Scientist: The target is phosphoribosylglycinamide formyltransferase from Bacteroidota.

Target sequence: MLKIAVLASGSGSNAESLVRYFRDSDVASVKLIVTNNPKAGVIERAKRLNVDTHVFSPKTGSQEVLTILNDHIDVVVLAGYLQMIPKEWTQAFQGRMLNIHPSLLPRFGGKGMYGKHVHKAVSESGINETGITIHLVNEAYDEGAVVAQYKVDIEPGAAPEIIEESVRELELEYYGPTIERWIEQIALGN

Starting binder: SKEAFKAFKAFGQKLNEISKIEDKEEAIKALKALKAKYPKAAKLFAQMVLKADPDNEFGKILKQ

Predicted complex (target, then binder):
Amino acid sequence: MLKIAVLASGSGSNAESLVRYFRDSDVASVKLIVTNNPKAGVIERAKRLNVDTHVFSPKTGSQEVLTILNDHIDVVVLAGYLQMIPKEWTQAFQGRMLNIHPSLLPRFGGKGMYGKHVHKAVSESGINETGITIHLVNEAYDEGAVVAQYKVDIEPGAAPEIIEESVRELELEYYGPTIERWIEQIALGN
Amino acid sequence: SKEAFKAFKAFGQKLNEISKIEDKEEAIKALKALKAKYPKAAKLFAQMVLKADPDNEFGKILKQ
Repeated sequence: MLKIAVLASGSGSNAESLVRYFRDSDVASVKLIVTNNPKAGVIERAKRLNVDTHVFSPKTGSQEVLTILNDHIDVVVLAGYLQMIPKEWTQAFQGRMLNIHPSLLPRFGGKGMYGKHVHKAVSESGINETGITIHLVNEAYDEGAVVAQYKVDIEPGAAPEIIEESVRELELEYYGPTIERWIEQIALGN
Repeated sequence: SKEAFKAFKAFGQKLNEISKIEDKEEAIKALKALKAKYPKAAKLFAQMVLKADPDNEFGKILKQ
């Protein structure tokens, strides 16, 4: 049974979805939620879900987090984590850290493209399709190796809030199953 | 299996070390040796890396 840590900065709806999904998994479970925000809603969710939490300061606590992850965790999953990932974390978890981006990468990626900024950019572009990209987090690349993408149709120019709702539905539906399938591919080996 | 995951973890750690090799010919030789030792992990990494960037040099070598 592989051990997953989920990193989150906010309310933790994706983190909760992942905890619940992996309760029924034969291959992995969520053992730890890590947050940089002592007031994040995900902390109260973790208590109700009976999952351990670690709260840290990005300025002073990143090495302690790395030690905890190295000692106890097999796979790191980012779910609404809003801080830059230290290079030491991505180096230690090369091939074992996943992120979800709220667009069809490479479109609407890069610096400054996170959270509502992505949805605003998608809205202003006038495109009729968006989605999510689940990818590995690599030291050298923001785009990382793509694990999966999932698409949804949108009205051209739809309000950013509508786009966000559509993307969130994809996140809640696909992130857990995609992580599990990816773990199963690794665990099957040769 | 835990053995398959340990191999995948070892592959990722070695790949990180290889990425720091300054001599390109030495890095390619090390990468080919890593592929030979962990062929399943190499295939998986190559598929994912080339899906994101079809011109990625490490991905092309691992695919071969």

Colleague: All structures and outcomes here are a model's predictions, plausible but never measured.

Scientist: The first variant combines K9F and G59A. Binder K9 lies against target R96, a like charge, while G59 in helix 4 has no steady contact. Does the pair improve binding?

Colleague: No, it is predicted to bind worse, with no reliable placement on the target. Removing a repulsion sounds helpful, but either mutation could be responsible. The start remains our reference, the best design so far.

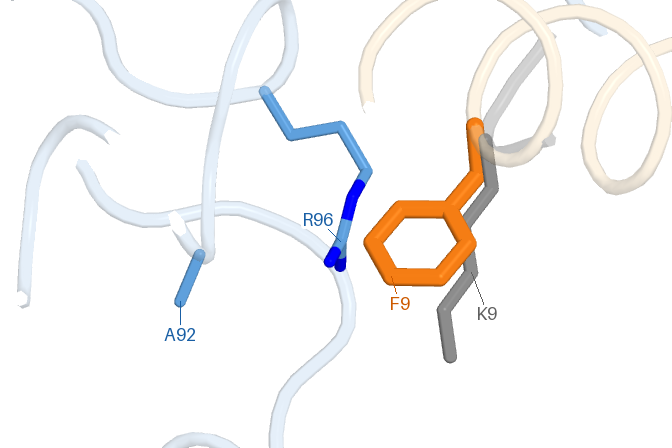
K9F overlaid on the reference pose near target A92 and R96, with the old side chain gray, the new one orange and target residues blue. Throughout, dashed lines are the polar contacts of just the one model drawn; the text goes by what most predictions agree on, which may be fewer bonds.

Scientist: Binder F8 in helix 1 rests on target G95, R96 and I186, and binder K40 in helix 3 meets target G189. What's the likely effect of F8T with K40Y?

Colleague: A loss in binding is predicted, with an uncertain pose. Threonine may be too small to replace the ring, though K40Y could also hurt.

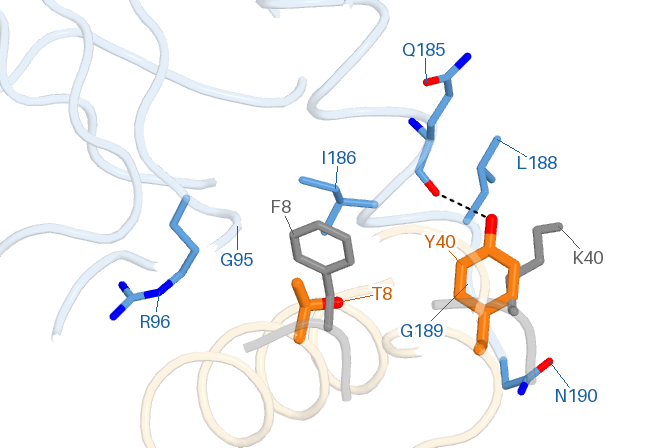
F8T and K40Y with target G95, R96, I186 and G189.

Scientist: Binder F5 in helix 1 nestles among target L2, D74, V75, R96 and I186, while binder A52 grazes target G144 and A145. Is F5L with A52G expected to increase affinity?

Colleague: No; a decrease is expected, and no clear pose emerges. Leucine may fill that largely hydrophobic patch less well, and glycine may loosen helix 3.

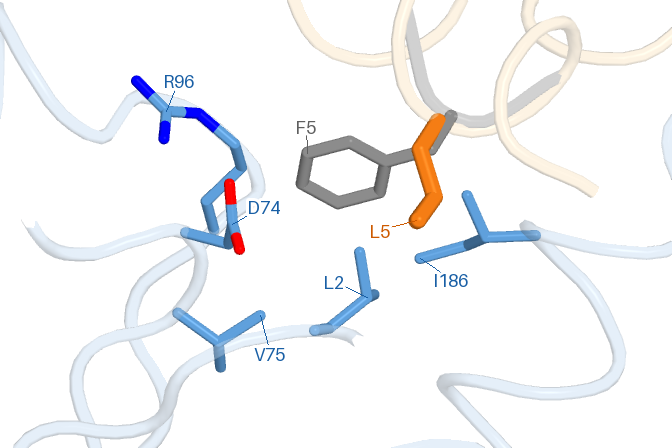
F5L overlaid on the reference pose among target L2, V75 and I186.

Scientist: Does A4V with F5R make it bind better? Binder A4 sits against target A187, beside the patch F5 covers.

Colleague: No, predicted binding is weaker. The new contacts are unresolved, but arginine would bring a charge among nonpolar side chains, and valine suits helices less than alanine does.

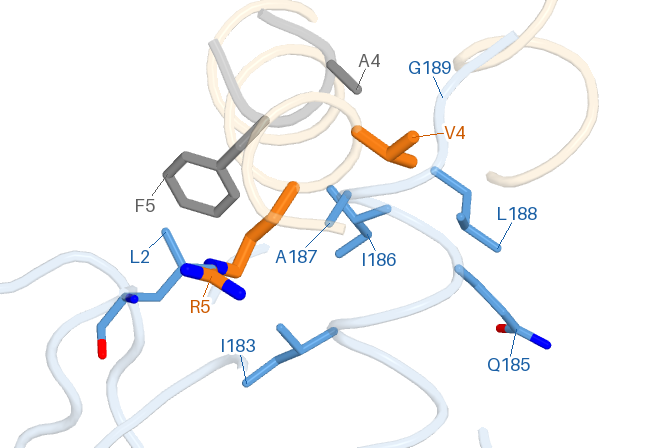
A4V and F5R overlaid on the reference pose near target L2, I186 and A187.

Scientist: What's the likely effect of A4M with A52N, replacing the alanines next to target A187 and G144?

Colleague: The model predicts weaker binding, without a dependable pose. One or both sites may lack room for the larger side chain.

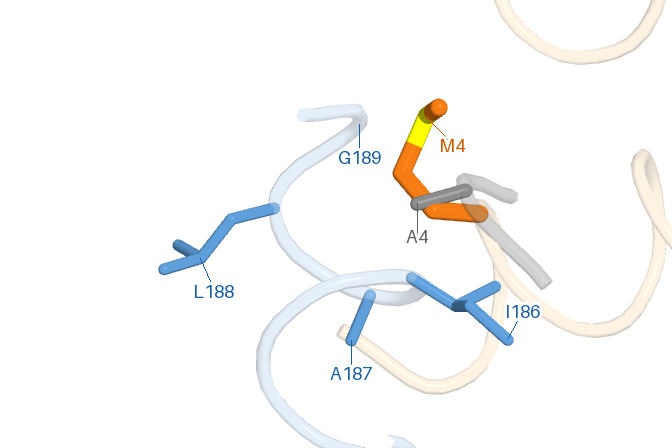
A4M beside target I186, A187 and L188.

Scientist: Binder V49 in helix 3 has no consistent target contact. Is V49E expected to raise affinity?

Colleague: No; it is expected to fall, and the placement becomes uncertain. Contacts don't explain this, though a charge might disturb the binder's own packing.

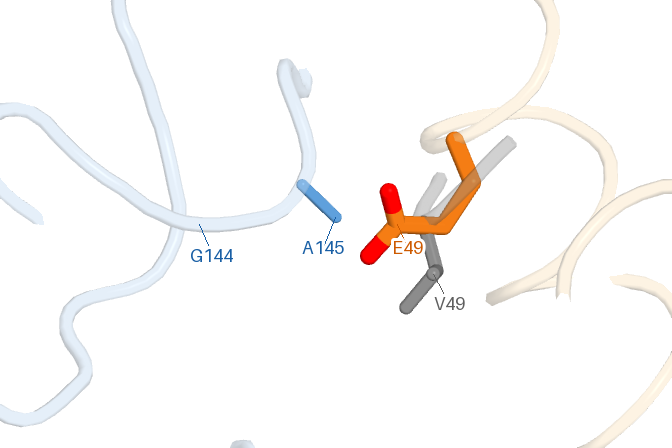
V49E with target G144 and A145.

Scientist: Binder S1 hydrogen-bonds to the backbone of target A187, and binder L44 brushes target I186. Does S1T with L44P help binding?

Colleague: No, the model predicts worse binding and cannot place the binder confidently. Proline probably disrupts helix 3, since it lacks a backbone amide hydrogen, but its effect isn't separated from S1T's.

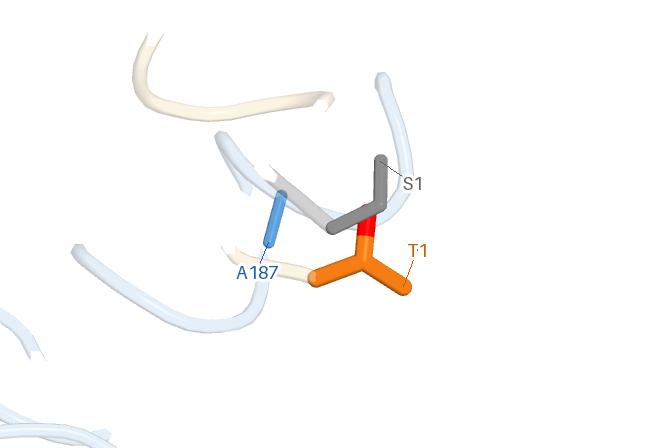
S1T beside target A187.

Scientist: What's the likely effect of F5K alone, replacing the ring against target L2, V75 and I186?

Colleague: A predicted loss, with no settled pose. This isolates binder position 5: a flexible, charged chain seems a poor substitute for the hydrophobic ring, even with target D74 nearby.

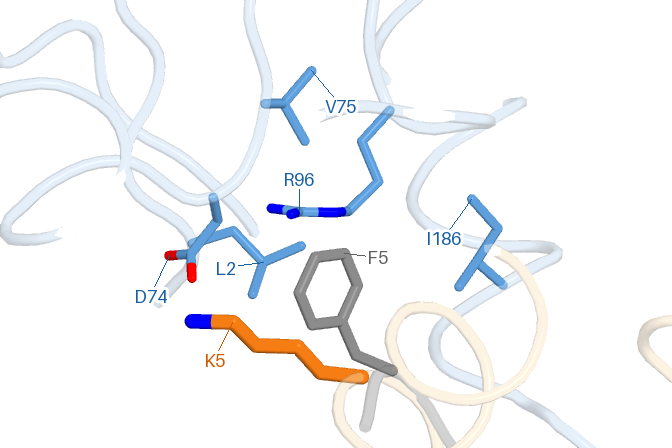
F5K overlaid on the reference pose near target L2, D74 and I186.

Scientist: F5Y keeps a ring at that patch, and A52F adds one by target G144 and A145. Is higher affinity expected?

Colleague: No; lower affinity is expected, and the geometry is unclear. Burying tyrosine's hydroxyl may be costly, or phenylalanine may crowd the target loop.

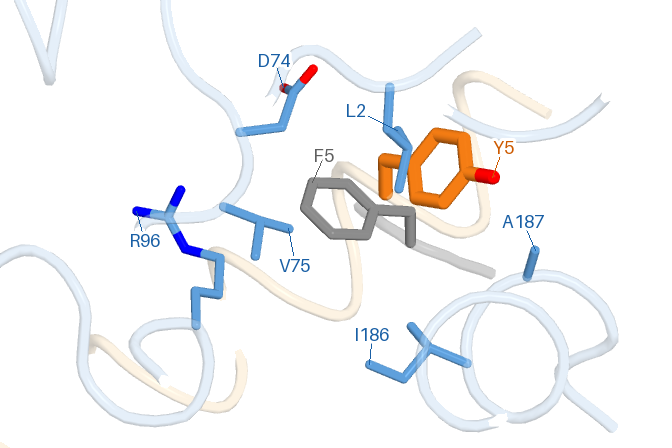
F5Y overlaid on the reference pose among target L2, V75 and I186.

Scientist: Does F5M with L15Y strengthen binding? Binder F5 covers the same patch, while L15 only skims target Q94.

Colleague: No, computed binding weakens, leaving no trustworthy pose. Methionine is hydrophobic but may lack the flat shape needed, although L15Y could contribute.

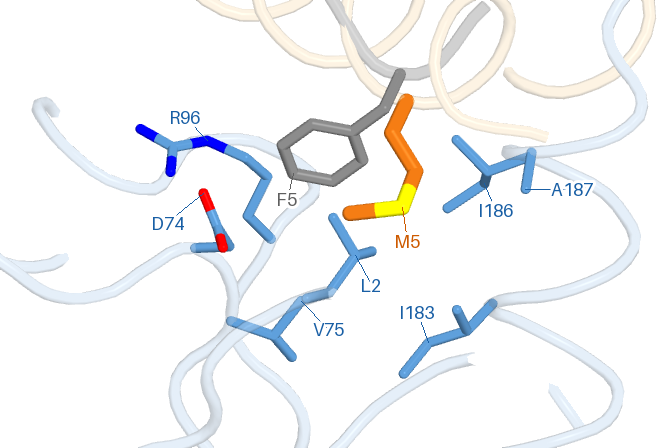
F5M overlaid on the reference pose near target L2, R96 and I186.

Scientist: Binder F5 and K9 both touch target R96. What's the likely effect of F5L with K9R?

Colleague: Binding is predicted to drop, again with uncertain contacts. Arginine preserves the charge, so losing the ring is the more plausible cause.

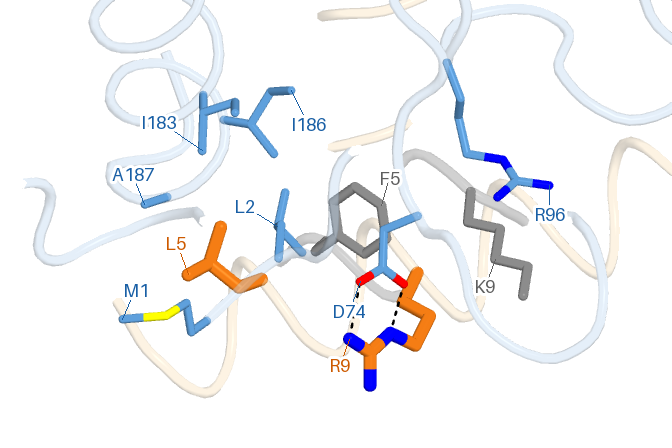
F5L and K9R with target L2, D74, R96 and I186.

Scientist: Is F8Y with K40T expected to increase affinity? Binder F8 contacts target G95, R96 and I186, and binder K40 contacts target G189.

Colleague: Yes, a large increase is expected, and this becomes the reference. Y8 keeps the ring's contacts and hydrogen-bonds to target G95's backbone, while T40 touches and hydrogen-bonds to target N190. Binder F5 trades target V75 for A187, and binder L44 and F45 gain target Q185 and L136, respectively. Both new hydroxyls plausibly suit the polar groups in these target loops, but neither mutation can take sole credit.

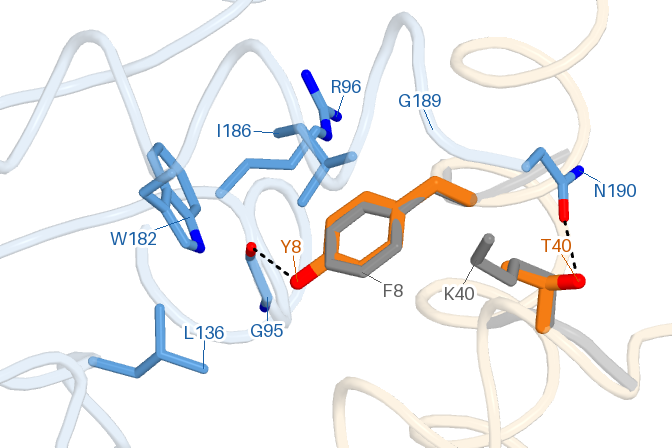
F8Y and K40T with target G95, R96, I186 and N190.

Scientist: Binder F5 now touches target L2, D74, R96, I186 and A187. Binder M48 lies against target L136 and A145 through V147, with a backbone hydrogen bond to V146. Does F5L with M48I improve binding?

Colleague: No, it is predicted to bind far worse, with no convincing pose. Losing the ring while swapping methionine's reach for branched isoleucine may weaken the grip of helices 1 and 3 together.

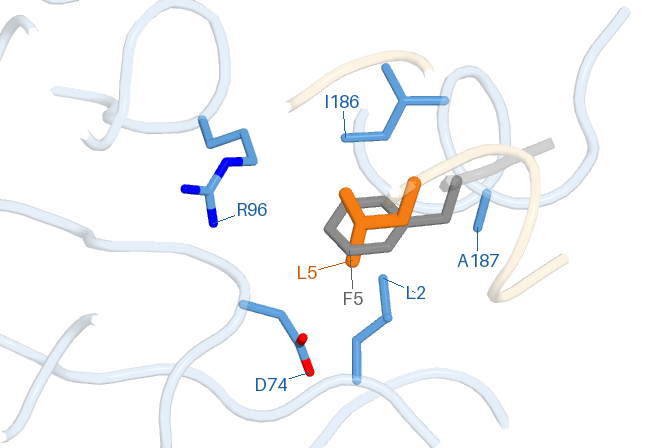
F5L among target L2, R96, I186 and A187.

Scientist: What's the likely effect of S19L? Binder S19 in helix 1 makes no stable target contact.

Colleague: A gain in binding is predicted, so it joins the reference. L19 lightly touches target Q94, and binder N16 gains a hydrogen bond to target Q91's backbone. Leucine favors helices more than serine does, so it may steady this stretch.

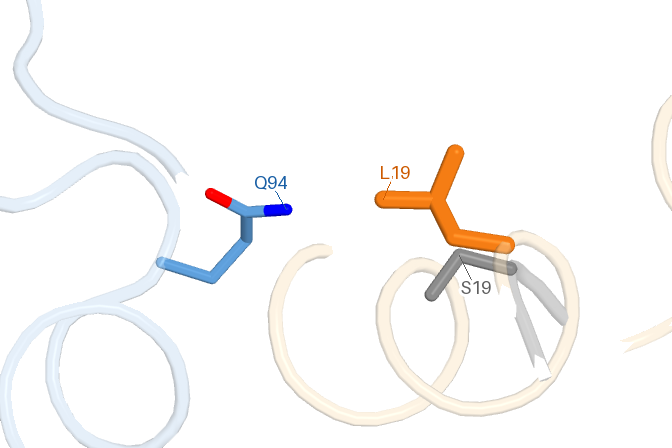
S19L beside target Q94.

Scientist: Binder L15 now rests on target Q94, and binder N16 touches and hydrogen-bonds to target Q91 and Q94. Is L15Y with N16G expected to raise affinity?

Colleague: Yes, an increase is expected, and both carry forward. Y15 stays against target Q94, G16 keeps only faint contact, and the pose shifts. Binder K9 gains a salt bridge to target D74, while binder L19 and K20 settle against target Q94 and Q91, respectively. Binder F5 loses target D74, R96 and A187. Glycine may let the helix reseat, outweighing the lost hydrogen bonds. L15Y was also in a variant predicted to be weaker, with F5M, so its company seems to matter.

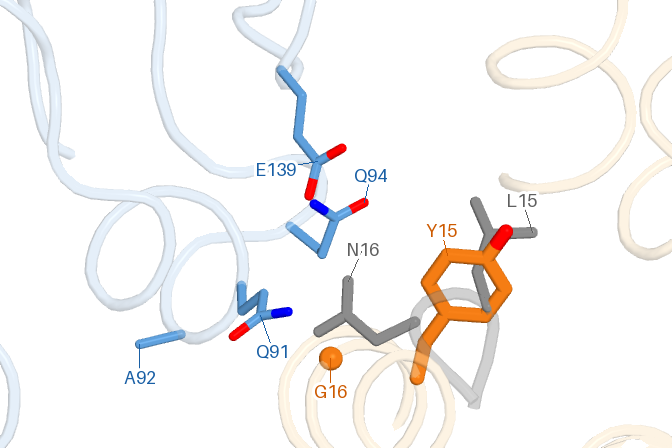
L15Y and N16G with target Q91, A92 and Q94.

Scientist: Binder K2 just reaches target M1. Does K2V make it bind better?

Colleague: No, predicted binding stays about the same, and the reference stands. V2 has no lasting target contact, suggesting this position contributes little.

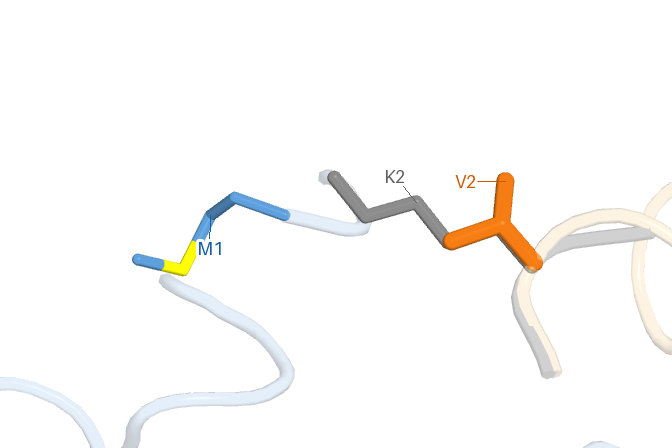
K2V near target M1.

Scientist: Which design comes out best?

Colleague: The one carrying F8Y, L15Y, N16G, S19L and K40T. It is predicted to bind far better than the start, with a confidently modelled interface.

Final binder: SKEAFKAYKAFGQKYGEILKIEDKEEAIKALKALKAKYPTAAKLFAQMVLKADPDNEFGKILKQ

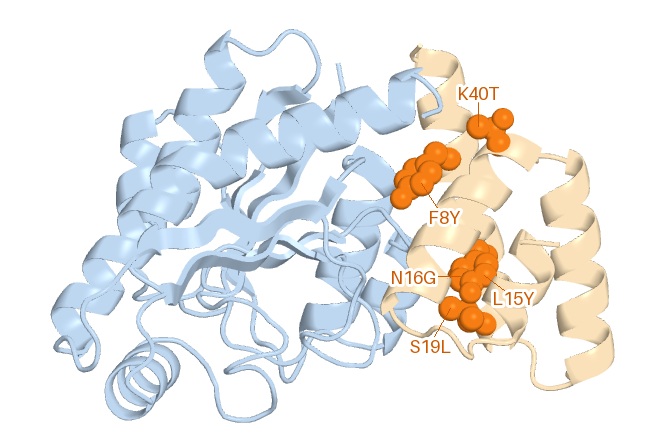
The final complex, with the target pale blue, the binder pale orange and side chains that differ from the start as orange spheres.

Scientist: So what does this target want from a binder?

Colleague: Along helix 1, the predictions favor phenylalanine at 5 against target L2 and I186, tyrosine at 8 bonding to target G95's backbone, and lysine at 9 pairing with target D74. Farther along, they favor tyrosine at 15 and leucine at 19 against target Q94, accompanied by glycine at 16.

On helix 3, the favored design has threonine at 40 against target G189, though its hydrogen bond to N190 doesn't persist. Hydrophobic binder F45 and M48 cover target G95, M48 also reaches target L136, and binder K51 bonds to target V146's backbone.

The predictions argue most directly against lysine at binder position 5 and glutamate at 49. Paired mutations also caution against other replacements of F5, losing the ring at 8, enlarging the alanines at 4 and 52, isoleucine at 48, and proline within helix 3.